The starting design is a helical minibinder of 94 residues that has no reliably predicted position on its target, a branched-chain amino acid ABC transporter substrate-binding protein from Bacillales. All structures and binding effects described here are computed, not measured in a laboratory.

Target sequence: MGLEDSNSIDAIGVHREQNCVTLALIDSEGWENEKQHLIMLQEKLNSYLNFILSGEIYSSYPDAKGKNVEINIYFKYDFPEKCKIFLGNVEELMTTEGITLSHRVG

Starting binder sequence: MALDPKKDYKSVKEIIKEFRKKMEKEGVALEDTLLILFRATVRFIKEQPKEFGKLGSGTEDEKFDKIVKENIKEFMKLIDEELEKYKEKAKKAQ

The predicted pose of the binder on its target:
């Protein structure tokens, strides 16, 4: 779990009532090394994207079929402007793929 | 071309690392570099997602090497295409 474990999904929940499947991404790292932090975040998001778009999510969780896919990033610490810009662009791109990307701090 | 087509890259991870280095030297902001890579990754997964899933299944060494080389070549092509789009947008913003 966490950014250092870039090949894993931190948490996944299938929500029948809301017709969605949510994937949580936990970011507990401070921003002292902003460059490395952004690189690790991007690598972990790539893993989430591969899990969804390759169809592996549906093999592992058949109940996710036909549901809206959401990725929720949980930041422990407030993030810098470069991350804000990156997230805005990635959120827009993922929307074109039918994936809702959101985040919260704290 | 941002990446040397003659270099024998061994993994997608190596390509990503080398691309980040070259874009930094060219003065491209990190967030732009990561977006270029992210767009290329989206396209790459949509075109050939199953090949990456099989790379660790005990495939014969020769077949494994061929699949990896073809995937590397395709990913490099996608990166170059997304970089070109970025450059076109940068020129129009001037």
């Amino acid at each position: 779990m966490g950014l250092e474990d870039s090949n894993s999904i931190d948490a996944i929940g299938v929500h029948r009532e809301q017709n969605c499947v949510t994937l949580a991404l936990i970011d507990s790292e401070g921003w002292e090394n902003e460059k490395q932090h952004l690189i690790m975040l991007q690598e972990k998001l790539n893993s989430y994207l591969n899990f969804i778009l390759s169809g592996e999510i549906y093999s592992s969780y058949p109940d996710a079929k036909g549901k809206n896919v959401e990725i929720n990033i949980y930041f422990k610490y407030d993030f810098p402007e470069k991350c804000k810009i990156f997230l805005g662009n990635v959120e827009e791109l993922m929307t074109t793929e039918g994936i809702t990307l959101s985040h919260r701090v704290g | 071309m941002a990446l040397d087509p003659k270099k024998d890259y061994k993994s997608v991870k190596e390509i990503i690392k080398e691309f980040r280095k070259k874009m930094e030297k060219e003065g491209v902001a990190l967030e732009d570099t990561l977006l270029i890579l992210f767009r290329a990754t989206v396209r790459f997964i949509k075109e050939q997602p199953k090949e990456f899933g099989k790379l660790g299944s005990g495939t014969e060494d020769e077949k494994f090497d061929k699949i990896v080389k073809e995937n590397i070549k395709e990913f490099m092509k996608l990166i170059d295409e997304e970089l070109e789009k970025y450059k076109e947008k940068a020129k129009k913003a001037q």

Each trial edits the parent sequence, meaning the best design so far, and is compared with it.

## Trial 1

Binder Phe38, in helix 2, has no contacts that can be assigned. What happens on changing phenylalanine 38 to tyrosine?

The edit is predicted to weaken binding and is dropped. The binder's placement stays uncertain, so contacts cannot explain the result.

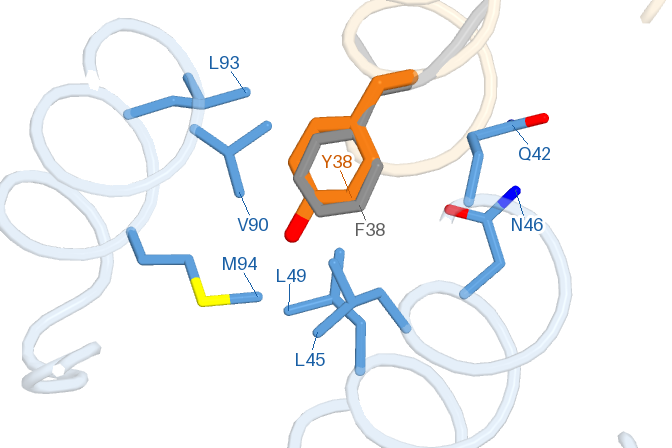
Phenylalanine 38 to tyrosine, with the old side chain gray, the new one orange, and target residues including Leu45, Leu49 and Val90 blue. In every panel, a dashed line is a polar contact in that particular model; the description keeps to bonds found in a majority of the models.

## Trial 2

Binder Leu34, also in helix 2, likewise lacks defined partners. How does changing leucine 34 to arginine affect the design?

The predicted effect is negative, and leucine stays. A charge replaces a hydrophobic group, but without a dependable model of the complex the cause remains open.

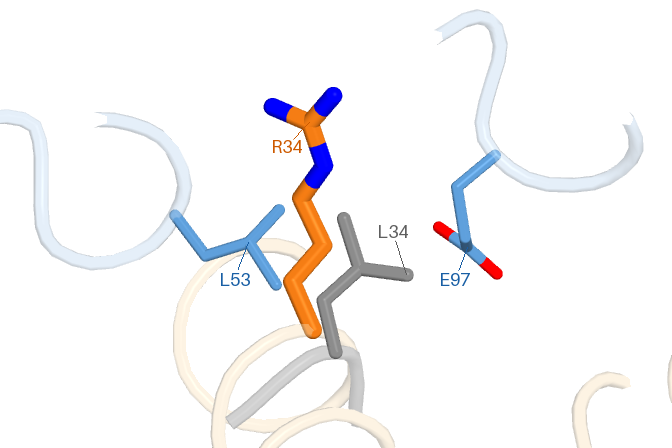
Leucine 34 to arginine, with target Leu53 and Glu97 and the old binder laid onto the new pose.

## Trial 3

The partners of binder Arg39, in helix 2, are also undefined. What follows from changing arginine 39 to histidine?

Predicted binding is about the same, and the parent sequence is kept. The histidine rests against target Leu93, a contact that brings no evident advantage.

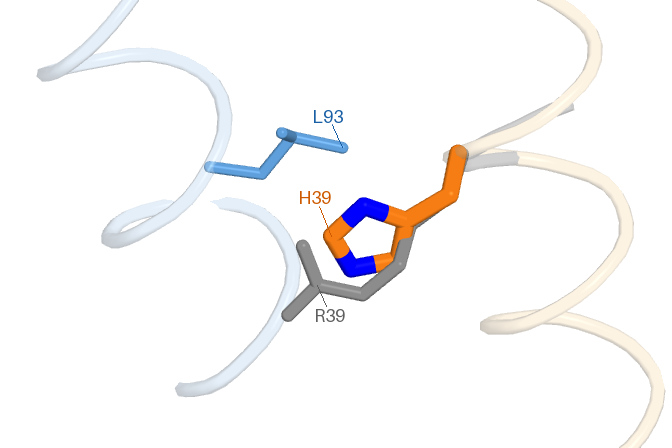
Arginine 39 to histidine, with target Leu93.

## Trial 4

Binder Ile16 lies in helix 1, and Leu30 and Pro49 in helix 2, all without assignable contacts. What comes of changing isoleucine 16 to arginine, leucine 30 to glutamate and proline 49 to arginine together?

The combination is predicted to improve binding, and all three edits are carried forward. Binder Arg16 forms a salt bridge with target Glu43. Binder Glu30 lies against target Lys35 and pairs with target Lys82. Binder Arg49 hydrogen-bonds to the backbone of target Leu53 and touches target Ser54. Complementary charges probably help, and removing a proline may steady the helix, but no single edit can be given the credit.

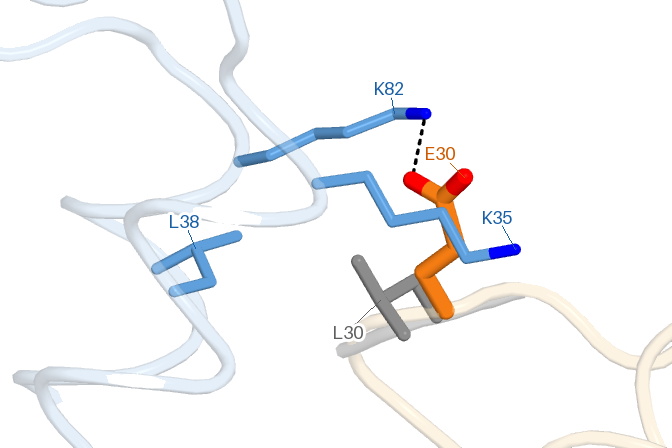
Leucine 30 to glutamate, with target Lys35, Leu38 and Lys82.

## Trial 5

In helix 1, binder Arg20 leans on target Ile39 and forms a salt bridge with target Glu43. What is the effect of changing arginine 20 to glutamine?

The edit is predicted to impair binding severely and is discarded. The binder can no longer be placed reliably. Glutamine is shorter and neutral, so it probably loses both the reach and the attraction to this acidic site.

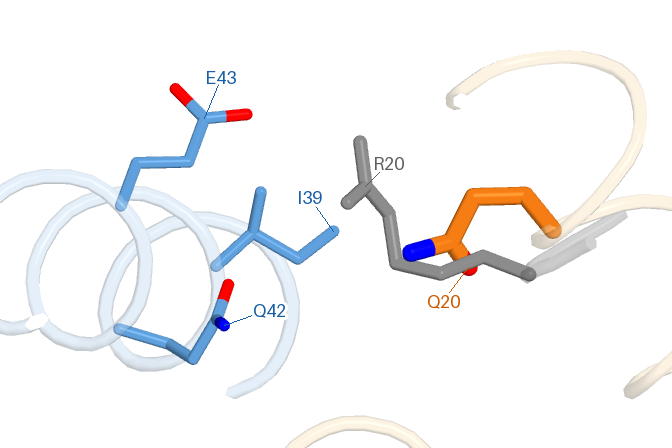
Arginine 20 to glutamine, with target Ile39, Gln42 and Glu43.

## Trial 6

Along helix 2, binder Leu35 touches target Asn89, binder Lys46 forms a salt bridge with target Glu97, and binder Arg49 meets target Leu53 and Ser54. How does the design fare on changing leucine 35 to proline, lysine 46 to alanine and arginine 49 to asparagine?

The predicted effect is strongly negative, and none of the edits is kept. The arrangement of the complex becomes uncertain. Proline may disrupt the helix, while the other edits remove long, charged side chains from the interface, but their shares of the loss cannot be separated.

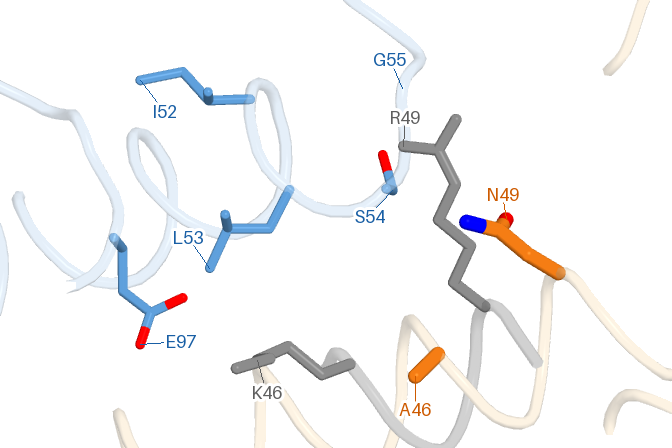
Arginine 49 to asparagine and lysine 46 to alanine, with target residues including Leu53, Ser54 and Glu97.

## Trial 7

Binder Ile45, in helix 2, sits against target Leu49, Asn50 and Leu53. What does changing isoleucine 45 to histidine do?

It is predicted to weaken binding, so isoleucine remains. No trustworthy placement emerges for the variant. A polar ring is probably a poorer match for the target's leucines than a branched hydrocarbon.

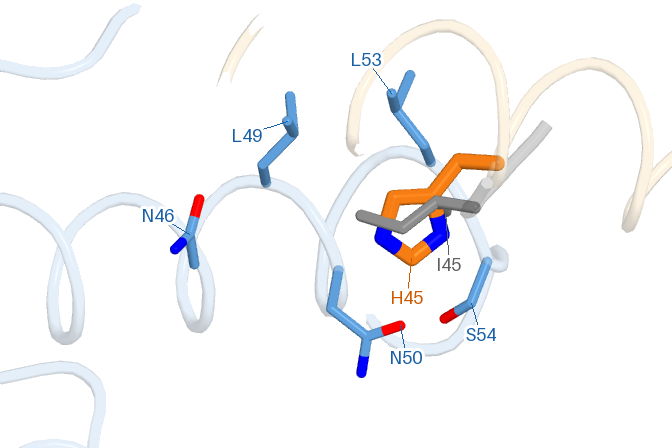
Isoleucine 45 to histidine, with target residues including Leu49, Asn50 and Leu53.

## Trial 8

In the current parent sequence, binder Phe38 nestles among target Leu45, Leu49, Val90, Leu93 and Met94. What happens on changing phenylalanine 38 to tyrosine in this setting?

The edit is predicted to weaken binding greatly and is set aside. The binder loses its defined position. The likely cause is the added hydroxyl, which needs extra room and a hydrogen-bond partner in a hydrophobic pocket.

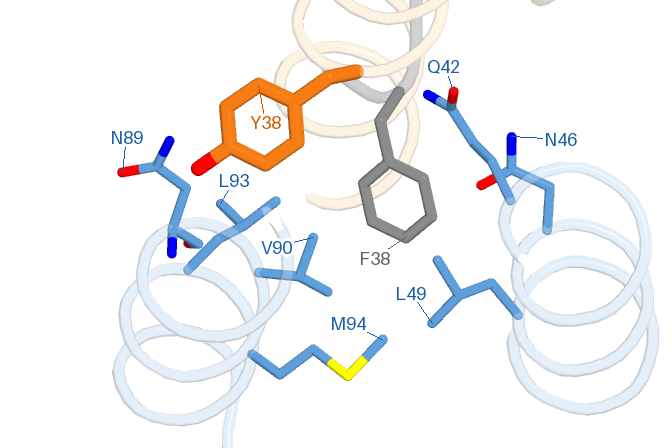
Phenylalanine 38 to tyrosine, with target residues including Leu49, Val90, Leu93 and Met94.

## Trial 9

Binder Glu60, in helix 3, makes no consistent contact with the target. What results from changing glutamate 60 to alanine?

The edit is predicted to strengthen binding greatly and enters the parent sequence. The alanine fits against target Asn50 and Glu56. Elsewhere, binder Arg16 now touches target Asn46, binder Val42 reaches target Leu53, and binder Asp61 hydrogen-bonds to target Ser47. The salt bridges from binder Arg16 and Arg20 to target Glu43 are lost, as is the contact of binder Thr41 with target Asn46.

Plausibly, target Glu56 repels the glutamate, and a small, neutral side chain lets helix 3 settle closer. A residue without contacts can still hold a design back.

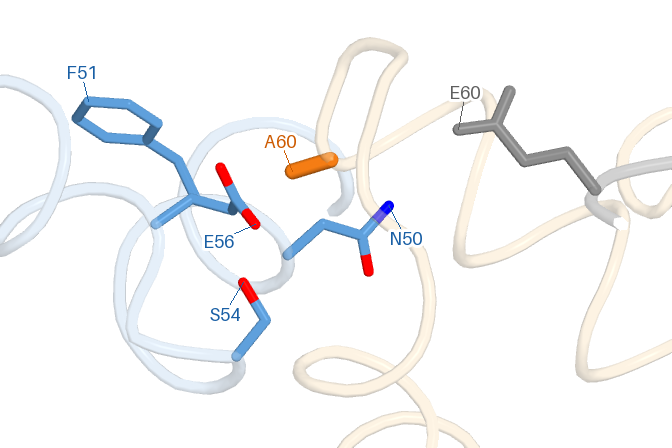
Glutamate 60 to alanine, with target Asn50, Phe51, Ser54 and Glu56 and the old binder laid onto the new pose.

## Trial 10

Binder Glu30 touches target Lys35 and forms a salt bridge with target Lys82. How does the design respond to changing glutamate 30 to aspartate?

The predicted effect is roughly neutral, and glutamate is retained. Aspartate keeps the same partners, suggesting that charge matters more than length here. Binder Arg16 and Arg20 regain their bridges to target Glu43 and binder Leu34 meets target Ile39, while binder Val42 leaves target Leu53.

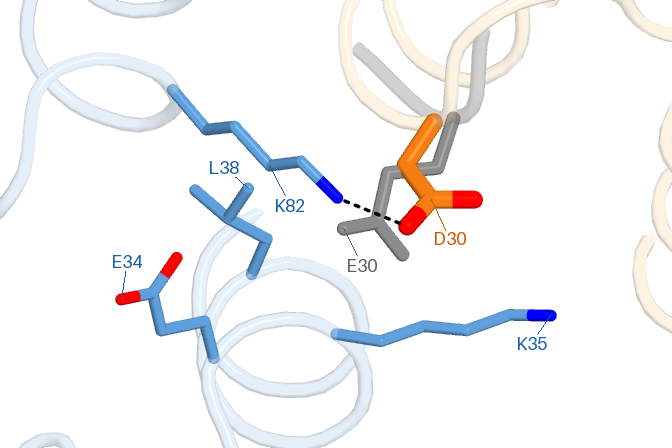
Glutamate 30 to aspartate, with target Glu34, Lys35, Leu38 and Lys82.

## Trial 11

Binder Phe38 still occupies the pocket formed by target Leu45, Leu49, Val90, Leu93 and Met94. What comes of changing phenylalanine 38 to leucine?

The predicted effect is positive, and the edit is carried forward. The leucine contacts target Asn46 and Val90. Binder Arg16 and Arg20 recover their salt bridges with target Glu43, and binder Leu34 reaches target Ile39. Packing is lost between binder Ile45 and target Leu49, and between binder Lys63 and target Glu56. A smaller side chain that is still hydrophobic may let the surrounding interface seat better, even though it touches less of the pocket.

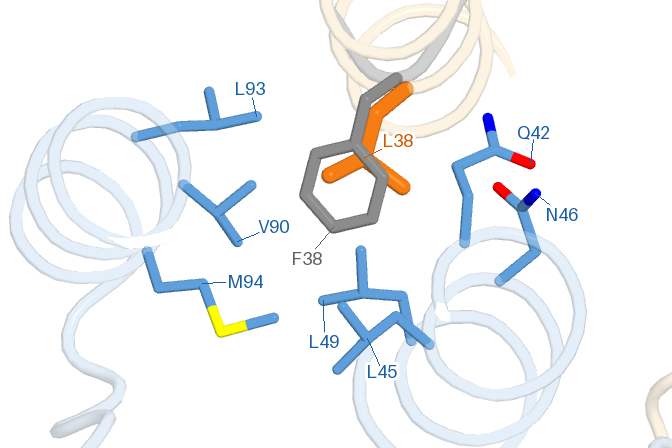
Phenylalanine 38 to leucine, with target residues including Asn46, Leu49, Val90 and Leu93.

## Trial 12

Binder Glu30 now rests on target Lys35. What is the effect of changing glutamate 30 to lysine?

The edit is predicted to impair binding sharply and is not kept. The lysine finds no lasting partner, and the binder shifts. Binder Lys13 loses its contacts with target Ser6 and Glu43, and binder Arg16 loses its bridge to that glutamate. Repulsion from target Lys35 and Lys82 is a likely cause, consistent with either acidic residue being accepted here.

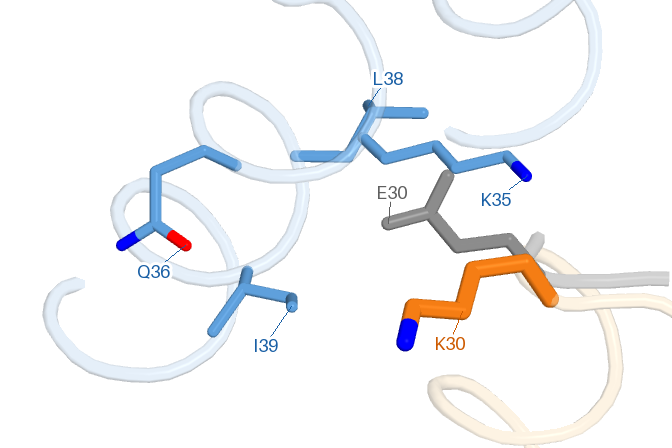
Glutamate 30 to lysine, with target Lys35, Gln36, Leu38 and Ile39.

## Trial 13

In helix 3, binder Asp61 hydrogen-bonds to target Ser47 and Asn50. What follows from changing aspartate 61 to asparagine?

Predicted binding is essentially unchanged, so the parent sequence stands. Asparagine preserves those bonds and adds others to target Asn7, including its backbone. The backbone of binder Ala60 gains a hydrogen bond to target Glu56, while binder Lys63 loses its salt bridge there. The charge at binder position 61 appears dispensable.

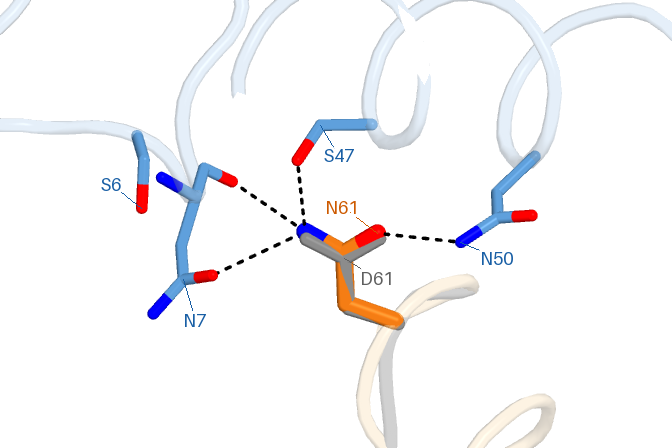
Aspartate 61 to asparagine, with target Ser6, Asn7, Ser47 and Asn50.

## Trial 14

With binder Asp61 still bonded to target Ser47 and Asn50, what does changing aspartate 61 to threonine do?

It makes little difference to predicted binding, and aspartate stays. Threonine only grazes target Asn7, Ser47 and Asn50. The original hydrogen bonds may give little net benefit, perhaps because water can satisfy the same groups.

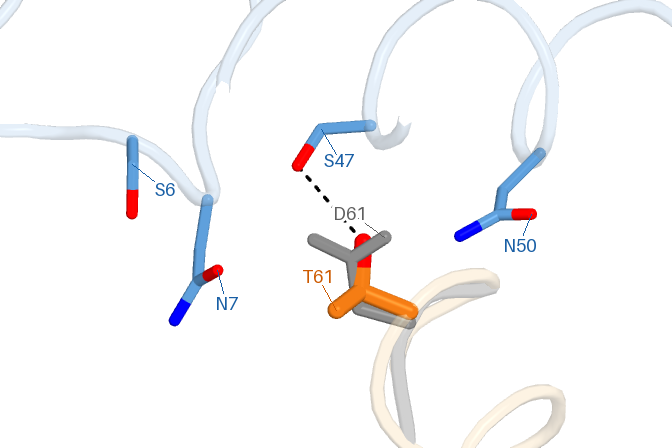
Aspartate 61 to threonine, with target Ser6, Asn7, Ser47 and Asn50.

## Trial 15

Binder Arg16, in helix 1, forms a salt bridge with target Glu43 and lies against target Asn46. How does the design fare on changing arginine 16 to alanine?

The edit is predicted to weaken binding greatly, so arginine is retained. The binder's position becomes unclear, as in the starting design with isoleucine here. This site probably needs a long, positive side chain to reach the target.

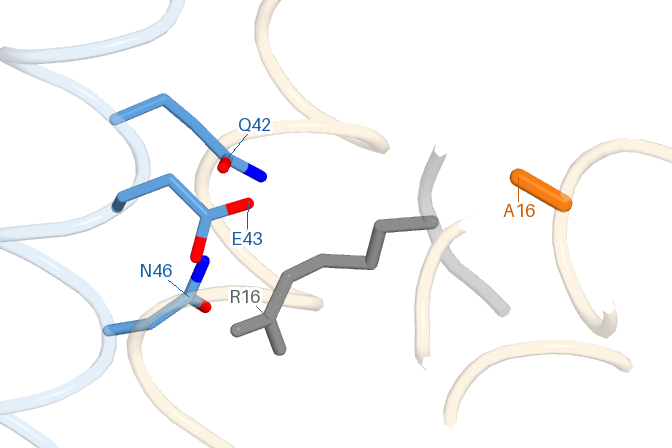
Arginine 16 to alanine, with target Gln42, Glu43 and Asn46 and the variant laid onto the earlier design's pose.

## Trial 16

Binder Asp61 has target Ser47 and Asn50 as its hydrogen-bond partners. What happens on changing aspartate 61 to serine?

Predicted binding stays about level, and the edit is not adopted. Serine hydrogen-bonds to target Asn7 instead, and binder Ala60 trades its packing against target Asn50 for a backbone hydrogen bond. Small polar residues seem largely interchangeable at binder position 61.

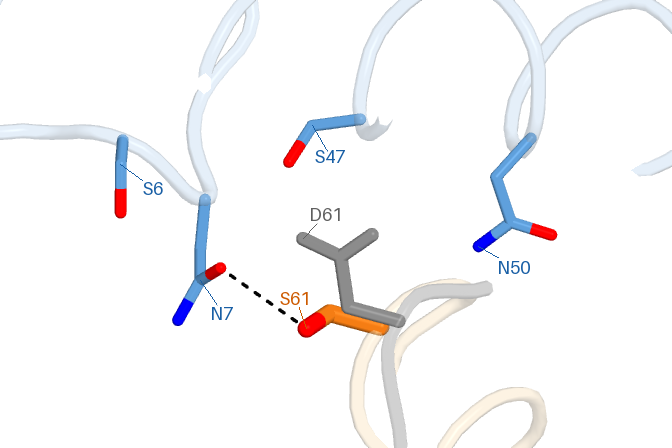
Aspartate 61 to serine, with target Ser6, Asn7, Ser47 and Asn50.

## The best design and what the target favors

The best sequence overall: MALDPKKDYKSVKEIRKEFRKKMEKEGVAEEDTLLILLRATVRFIKEQRKEFGKLGSGTADEKFDKIVKENIKEFMKLIDEELEKYKEKAKKAQ

It carries isoleucine 16 to arginine, leucine 30 to glutamate, phenylalanine 38 to leucine, proline 49 to arginine and glutamate 60 to alanine. Together these edits are predicted to improve binding greatly over the start, and the interface is modelled with confidence.

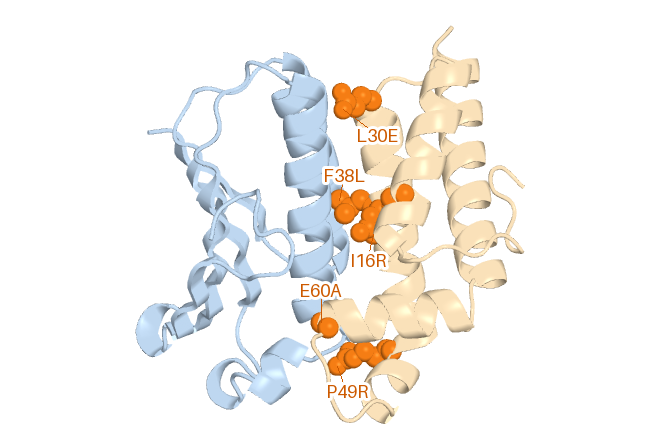
The whole final complex, with the target pale blue, the binder pale orange, and side chains that differ from the start as orange spheres.

The predictions favor a hydrophobic face on binder helix 2, where Leu34, Leu38, Val42 and Ile45 meet a target surface that includes Ile39, Leu53, Phe86, Val90 and Leu93. At binder position 38, leucine is preferred to phenylalanine, and phenylalanine to tyrosine. At binder position 45, isoleucine is preferred to histidine.

Around that face, they favor complementary charges: arginines at binder positions 16 and 20 near target Glu43, and either acidic residue at binder position 30 near target Lys35 and Lys82. Binder Leu35, Lys46 and Arg49 also contact the target, though they are tested only in combined edits. In binder helix 3, position 60 does better with small, neutral alanine, while position 61 accepts several small polar residues.

The predictions argue against shorter, neutral replacements for the helix 1 arginines, polar groups at binder positions 38 and 45, a positive charge at binder position 30, a negative charge facing target Glu56 and, more tentatively, proline within helix 2.